Designing a minibinder against a peptidoglycan binding-like domain-containing protein

A phenylalanine just past the end of a strand was the landmark of this site, with binder side chains gathered around its ring. It belonged to a peptidoglycan binding-like domain-containing protein from unclassified Deltaproteobacteria.

Target sequence: MQFLDEKNNPLANQKYIIEIDGILSKGSTDGDGKIEQSIPPNARGGKIVIGELRDEYLLNFGHIDPIEEISGVQGRLNNLGYDCGLIDGVLGKQTKEALLAYQNDHGLNKSGDIDEETRRHLKEKHGS

Starting minibinder, 64 residues: MSISLIFYLPHPLRPGERARVTFRGRRETPDGEVEIERTFEVRARDGRIDLSEALRAVREALAQ

Structure prediction before any mutation:
Amino acid sequence: MQFLDEKNNPLANQKYIIEIDGILSKGSTDGDGKIEQSIPPNARGGKIVIGELRDEYLLNFGHIDPIEEISGVQGRLNNLGYDCGLIDGVLGKQTKEALLAYQNDHGLNKSGDIDEETRRHLKEKHGS
Amino acid sequence: MSISLIFYLPHPLRPGERARVTFRGRRETPDGEVEIERTFEVRARDGRIDLSEALRAVREALAQ
Repeated sequence: MQFLDEKNNPLANQKYIIEIDGILSKGSTDGDGKIEQSIPPNARGGKIVIGELRDEYLLNFGHIDPIEEISGVQGRLNNLGYDCGLIDGVLGKQTKEALLAYQNDHGLNKSGDIDEETRRHLKEKHGS
Repeated sequence: MSISLIFYLPHPLRPGERARVTFRGRRETPDGEVEIERTFEVRARDGRIDLSEALRAVREALAQ
């Protein structure tokens, strides 16, 4: 049995996992390292992991949910440099820390929560 | 409307390297199918690839 020809290109013919807006898909790159994936026109973000070394890239597609949703608050905070991590719609510890940092930097009530003052300020500051 | 992301990554991106990304969009209208295709060069920065401007341009072109 011979395995030598499998080393033609580091990312050619490599398996990958791609996640877009929380939906996982699997695929393989072709001989040129091509990846083709259908995405929602209003995609928010994703991640792709490629190959045996599991090279990882975070993808920003730019859609932001309405400010009334936790995910919409997280998206705006991330865009303004207050890292919530994954936009998952969950008011977790990392999101609360980002909220506190935002509130502190902008002279808002330091609730660490999504209050109406913070929501309004965030929408205005982000511009949408 | 449907959009496909076509991404060429023959090797891991080094700092400052660019990847070629193509978006192919399709929209059905009463008068037929509208198709557009746009190719962009993008960089990975701290493991992040920003495709927001590219996708927005494709959506706007497809909606015309």

Every structure and binding outcome described here was predicted by computation, not measured. The binder's first strand paired with the target's backbone at Ile35, Gln37 and Ile39, and its fourth strand paired at Leu58 and Asn60. Nonpolar side chains covered the target's Tyr57, Leu59 and that phenylalanine, Phe61. Each design made replacements in the best binder so far, called the reference, and was compared with it.

The first design changed two loop residues, leucine 13 to tyrosine and leucine 51 to aspartate. Leu13 had rested on the target's Tyr57, and Leu51 on its Leu59 and Phe61. The predicted result was a large loss of binding. No reliable pose emerged. Burying a carboxylate among nonpolar groups was a plausible cause, though the tyrosine may have contributed.

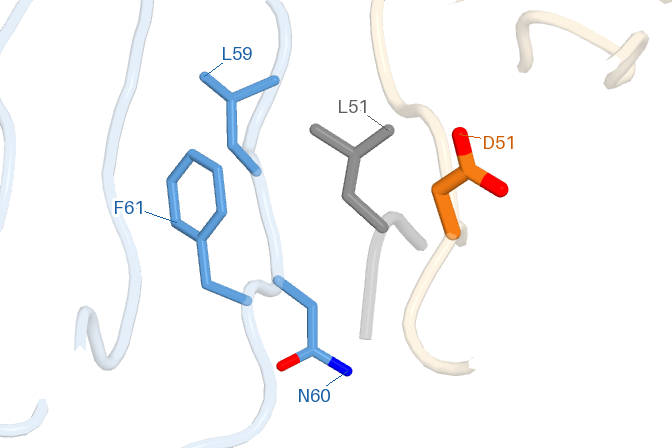
Leucine 51 to aspartate, overlaid on the reference pose near target Leu59 and Phe61, with the old side chain gray, the new orange and target residues blue. Here and below, any dashes link polar atoms that lie close in one sampled model; some don't hold up in repeat predictions, and the text doesn't count them.

Next came isoleucine 3 to aspartate and arginine 48 to leucine. Ile3, in the first strand, had covered the target's Ile39 and Pro41, while Arg48, in the fourth, lay against its Leu58. The prediction flagged a possible steep drop in affinity. The binder could not be placed with confidence, perhaps again because a charge faced a nonpolar patch.

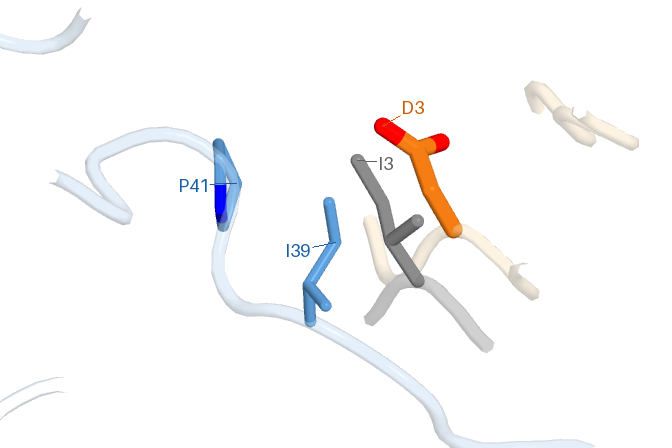
Isoleucine 3 to aspartate beside target Ile39 and Pro41.

Methionine 1 to serine was paired with tyrosine 8 to histidine. The terminal Met1 had touched the target's Pro41, and Tyr8, in the first strand, its Asp32 and Lys34. This variant showed better predicted binding and became the reference. Ser1 made no lasting contact, His8 kept only the target's Lys34, and some packing elsewhere disappeared, so the contacts did not explain the gain.

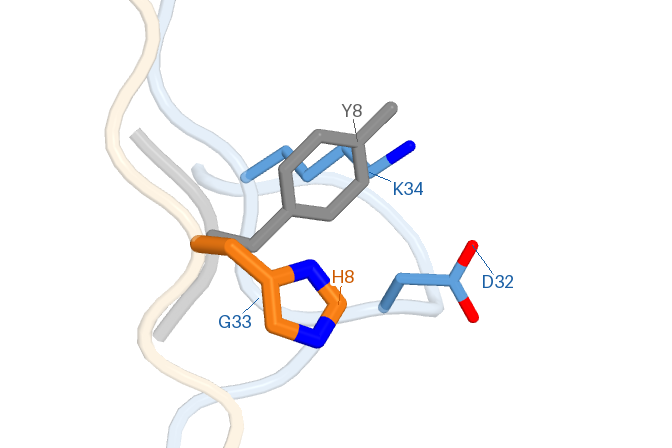
Tyrosine 8 to histidine beside target Asp32, Gly33 and Lys34.

The following design took serine 4 to arginine and proline 10 to isoleucine. Ser4 had only grazed the target strand from Glu36 to Ser38, and Pro10, in a loop, shared a backbone hydrogen bond with the target's Leu11. When modelled, the complex was destabilized. Yet that bond survived, Arg4 formed a salt bridge with the target's Glu36, and Ile10 reached its Asn8. Losing proline's rigidity may have outweighed these additions.

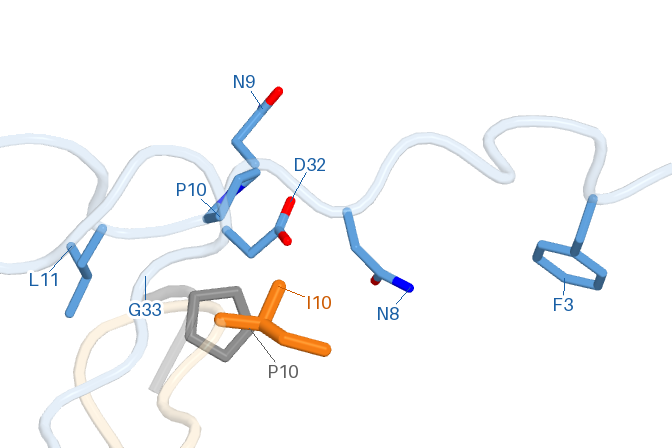
Proline 10 to isoleucine near target Asn8, Leu11 and Gly33.

Further along that loop came proline 12 to asparagine and arginine 14 to leucine. Pro12 had leaned on the target's Leu11 and Asp55, whereas Arg14 had no regular partner. The variant was expected to associate about as readily as the reference, which stayed in place. Neither new residue engaged the target steadily, suggesting that Pro12's packing was dispensable.

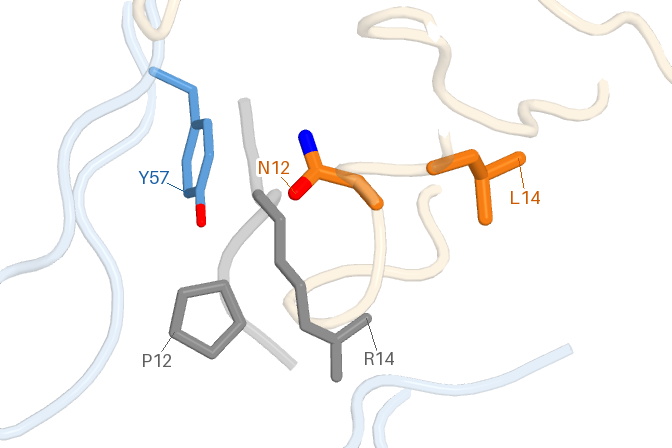
Proline 12 to asparagine and arginine 14 to leucine, with target Tyr57.

Proline 10 to leucine was then combined with arginine 48 to asparagine. Pro10 had bonded to the target's Leu11 backbone, and in this reference Arg48 both touched the target's Leu58 and formed a salt bridge with its Asp83. The model suggested that this variant might well bind less tightly. Leu10 only brushed the target, and Asn48 kept the packing without the salt bridge. Either loss could have mattered.

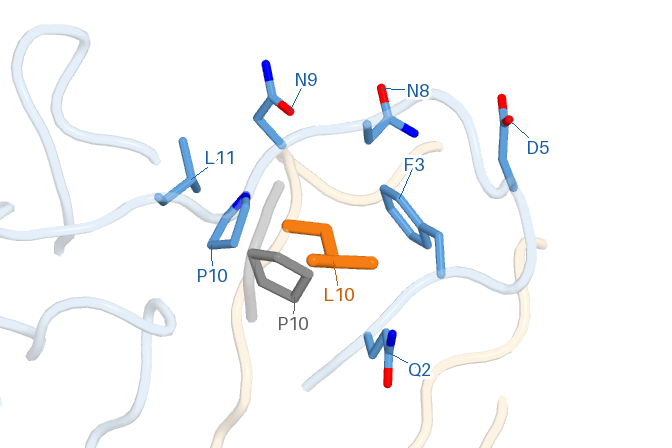
Proline 10 to leucine near target Gln2, Phe3, Asp5 and Leu11.

Leucine 9 to isoleucine was tried alone. Just beyond the first strand, Leu9 had bonded to the backbone of the target's Gly33 and lain against its Tyr57. The computed verdict was a loss of binding. The pose shifted, and Ile9 met the target's Met1 and Gln2 instead. Branching next to the backbone probably suited this loop poorly.

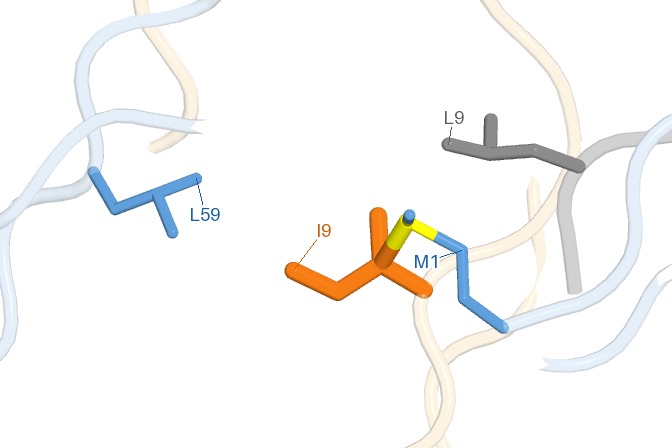
Leucine 9 to isoleucine, with target Met1 and Leu59.

Another design changed proline 12 to phenylalanine and glycine 47 to alanine. Pro12 had contacted the target's Leu11 and Asp55, and Gly47, just before the fourth strand, had bonded to its Leu58 backbone. The calculation pointed to a possible loss of affinity. Phe12 found no stable partner, while Ala47 kept the bond. Since losing Pro12's packing had been tolerated earlier, the cost may have come from aromatic bulk or from strain at the former glycine.

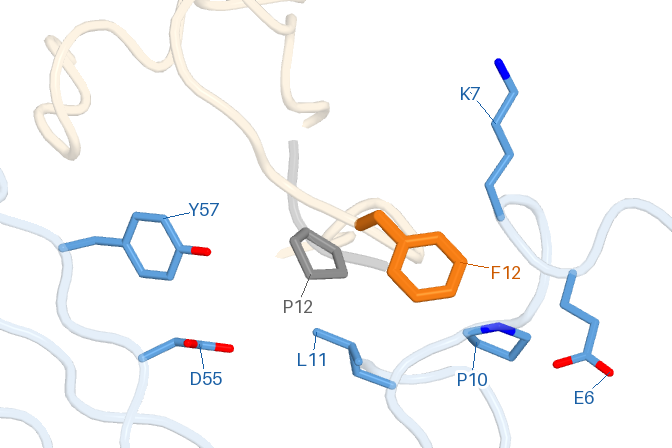
Proline 12 to phenylalanine near target Leu11, Asp55 and Tyr57.

Proline 10 to asparagine came with arginine 24 to proline. Pro10 had held the target's Leu11 backbone, and Arg24, in the second strand, had formed a salt bridge with its Glu36. The variant showed far poorer predicted binding, with no dependable pose. Proline lacks the amide hydrogen used in strand pairing, so Pro24 may have damaged the binder's own sheet while Asn10 loosened the loop.

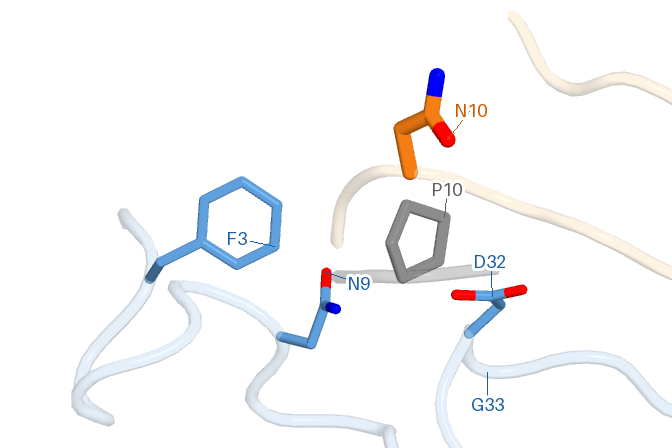
Proline 10 to asparagine, overlaid on the reference pose near target Asn9, Asp32 and Gly33.

Next were leucine 13 to isoleucine and leucine 55 to arginine. Leu13 had met the target's Tyr57 through both packing and a backbone hydrogen bond, and Leu55, on the helix, had covered its Ile39 and Phe61. The modelled complex was greatly destabilized. In a shifted pose, Ile13 kept only the packing, while Arg55 bonded to the target's backbone at Pro41 and Phe61 but left Ile39. Those polar bonds were probably a poor exchange for a buried leucine, though neither replacement was tested alone.

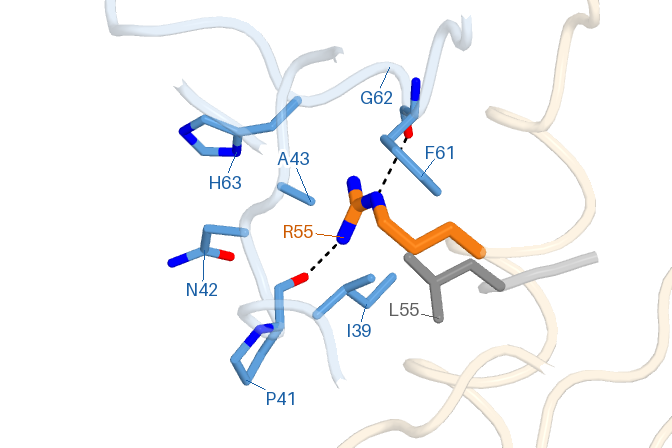
Leucine 55 to arginine near target Ile39, Pro41 and Phe61.

Isoleucine 6 to tryptophan was joined by proline 10 to histidine. Ile6 had rested against the target's Glu36 from the first strand, and Pro10 had bonded to its Leu11. This variant was predicted to associate much less readily, and its placement was uncertain. The large indole may have crowded the paired strands, although every design lacking Pro10 had fared worse.

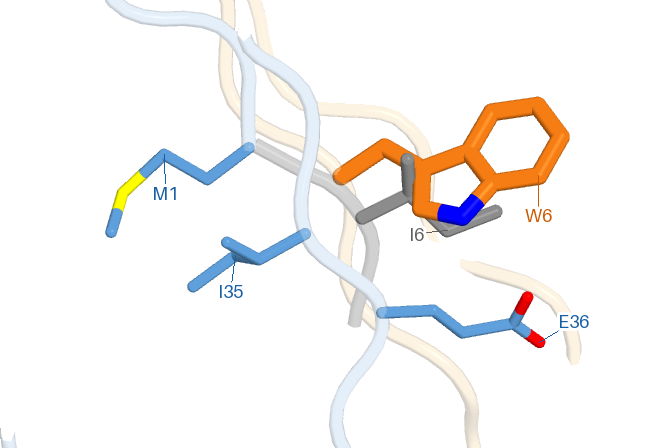
Isoleucine 6 to tryptophan near target Met1, Ile35 and Glu36.

Isoleucine 49 to tryptophan altered a fourth-strand residue that had packed against the target's Tyr57 and Leu59 and paired with its Leu58 and Asn60. Taken alone, the replacement was predicted to loosen binding. Trp49 kept all those contacts, but the binder's Leu13 lost its hydrogen bond to the target's Tyr57, as though the larger ring had nudged its neighbours apart.

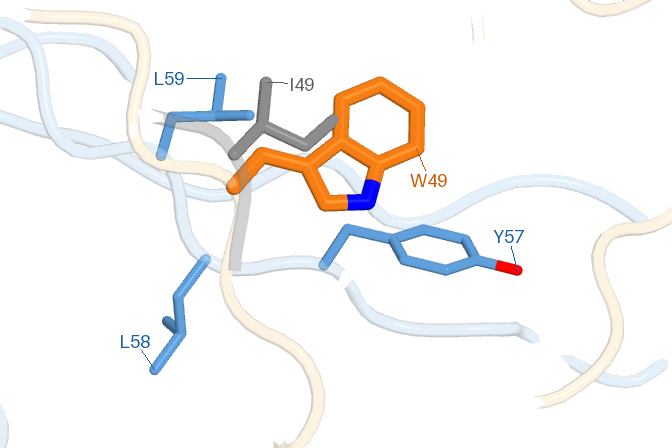
Isoleucine 49 to tryptophan beside target Tyr57, Leu58 and Leu59.

Isoleucine 3 to threonine and leucine 13 to tyrosine followed. Ile3 had covered the target's Ile39, and Leu13 its Tyr57. The computed outcome was a large loss of binding. The pose moved, Thr3 retained only its backbone bond, and Tyr13 had no consistent contact. Both positions seemed to prefer their original aliphatic side chains, but their effects could not be separated.

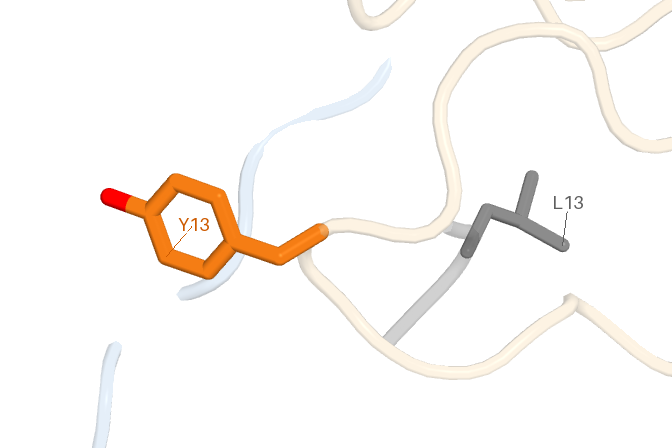
Leucine 13 to tyrosine, with no target residue near enough to draw.

Leucine 5 to valine shortened a first-strand residue that had paired with the target's Gln37 and touched its Phe61. The prediction signalled a possible affinity gain, and this design became the reference. Val5 kept the backbone bond and packed against the target's Gln37 and Ile39 instead, while the binder's Ser4 gained a hydrogen bond to the target's Glu36. Valine's compact shape and preference for strands probably improved the pairing.

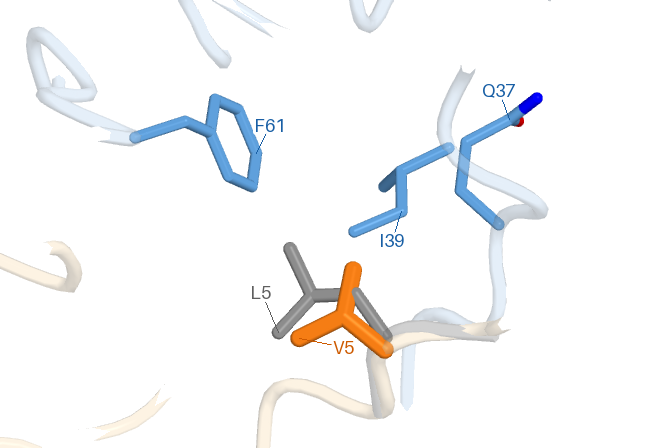
Leucine 5 to valine among target Gln37, Ile39 and Phe61.

Serine 4 to leucine was combined with isoleucine 49 to leucine. Ser4 had made that bond to the target's Glu36, and Ile49 had touched its Tyr57 and Leu59. The variant showed better predicted binding, and both replacements were carried forward. Leu4 lay along the target's Glu36 and Gln37, while Leu49 kept its backbone bonds and the Leu59 contact but left Tyr57. Renewed packing on the target's Pro41 and Phe61 may have helped offset the loss of the binder's Arg24 salt bridge. Neither replacement could be credited alone.

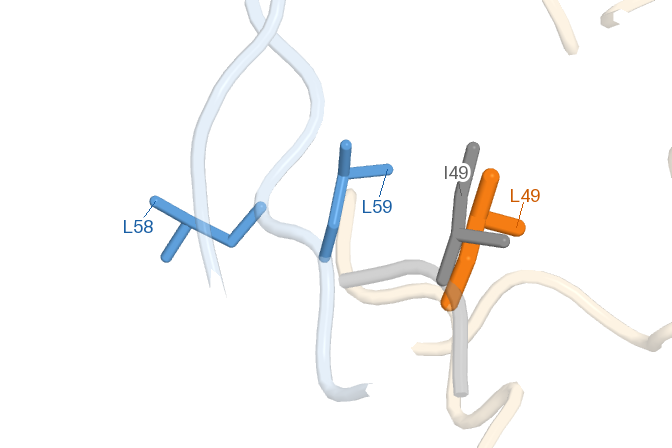
Isoleucine 49 to leucine beside target Leu58 and Leu59.

Then came phenylalanine 7 to leucine and phenylalanine 23 to valine. From the first strand, Phe7 had reached the target's Ile35, Ile48 and Leu59, and from the second, Phe23 had met its Phe61. By the prediction, this variant might well bind far less tightly. Leu7 kept only its backbone bond and Val23 lost steady contact, so the smaller side chains probably left the nonpolar centre underfilled.

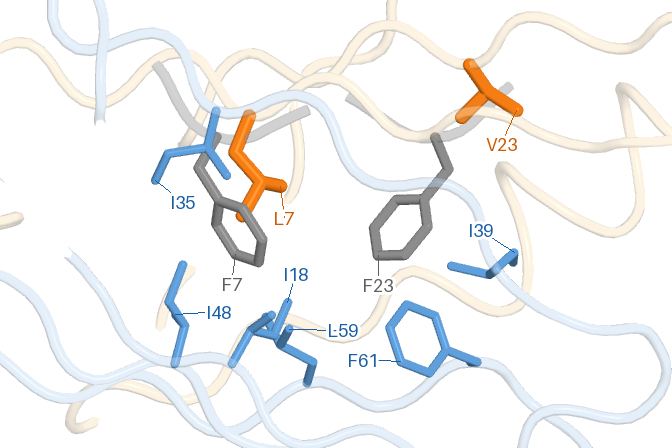
Phenylalanine 7 to leucine and phenylalanine 23 to valine, with target Ile35, Ile48, Leu59 and Phe61.

Valine 5 to tyrosine was paired with leucine 49 to threonine. Val5 had fitted against the target's Gln37 and Ile39, and Leu49 against its Leu59. The prediction was a large loss of binding, and no trustworthy pose resulted. Tyrosine may have overfilled one position while the small, polar threonine underfilled the other.

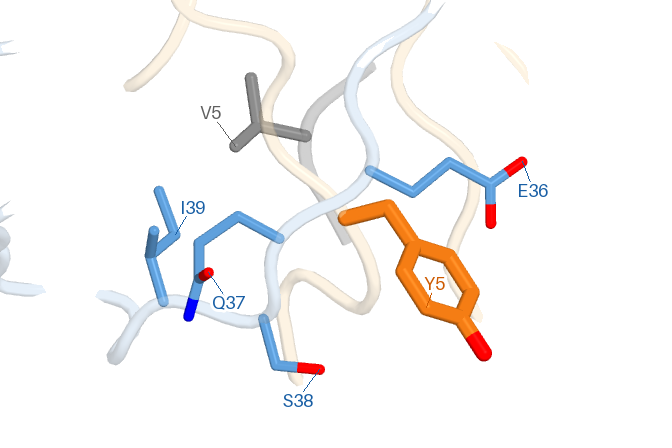
Valine 5 to tyrosine, overlaid on the reference pose near target Gln37 and Ile39.

The best design thus carried methionine 1 to serine, serine 4 to leucine, leucine 5 to valine, tyrosine 8 to histidine and isoleucine 49 to leucine. Its predicted binding was far better than that of the starting design, and its interface was modelled with confidence.

Final sequence: SSILVIFHLPHPLRPGERARVTFRGRRETPDGEVEIERTFEVRARDGRLDLSEALRAVREALAQ

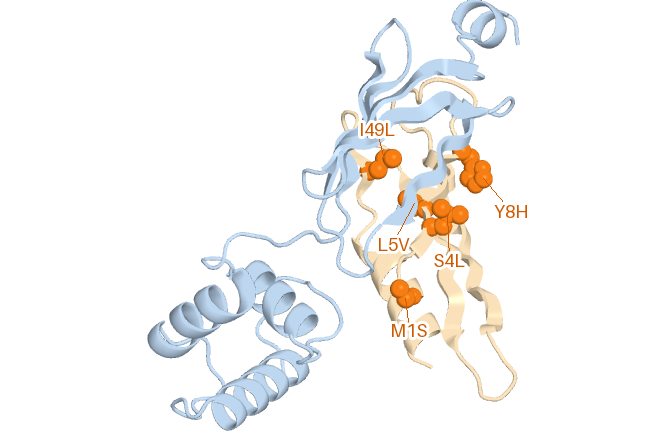
The final complex, with the target pale blue, the binder pale orange and side chains that differ from the start as orange spheres.

The predictions favored a binder that paired with two target strands, around Gln37 and Leu58, and filled the space between them with well-fitted nonpolar side chains. On the binder's first strand, that meant Ile3 against the target's Ile39 and Pro41, a compact valine at position 5, and Phe7 against the target's Ile35, Ile48 and Leu59. The binder's Phe23, Leu51 and Leu55 surrounded the target's Phe61, and a medium-sized aliphatic residue at position 49 covered its Leu59. The binder's loop did best with Pro10 retained and with Leu9 and Leu13 on the target's Tyr57. Ser1, Leu4 and His8 were favored only as members of pairs, and only positions 5, 9 and 49 were tested singly.

The predictions argued against charge at binder positions 3, 51 and 55, bulky rings at 5, 6, 13 and 49, branching near the backbone at 9, and shrinking both phenylalanines together. New salt bridges or hydrogen bonds did not ensure better predicted binding, which appeared to depend more on keeping the backbone paired and the nonpolar centre filled.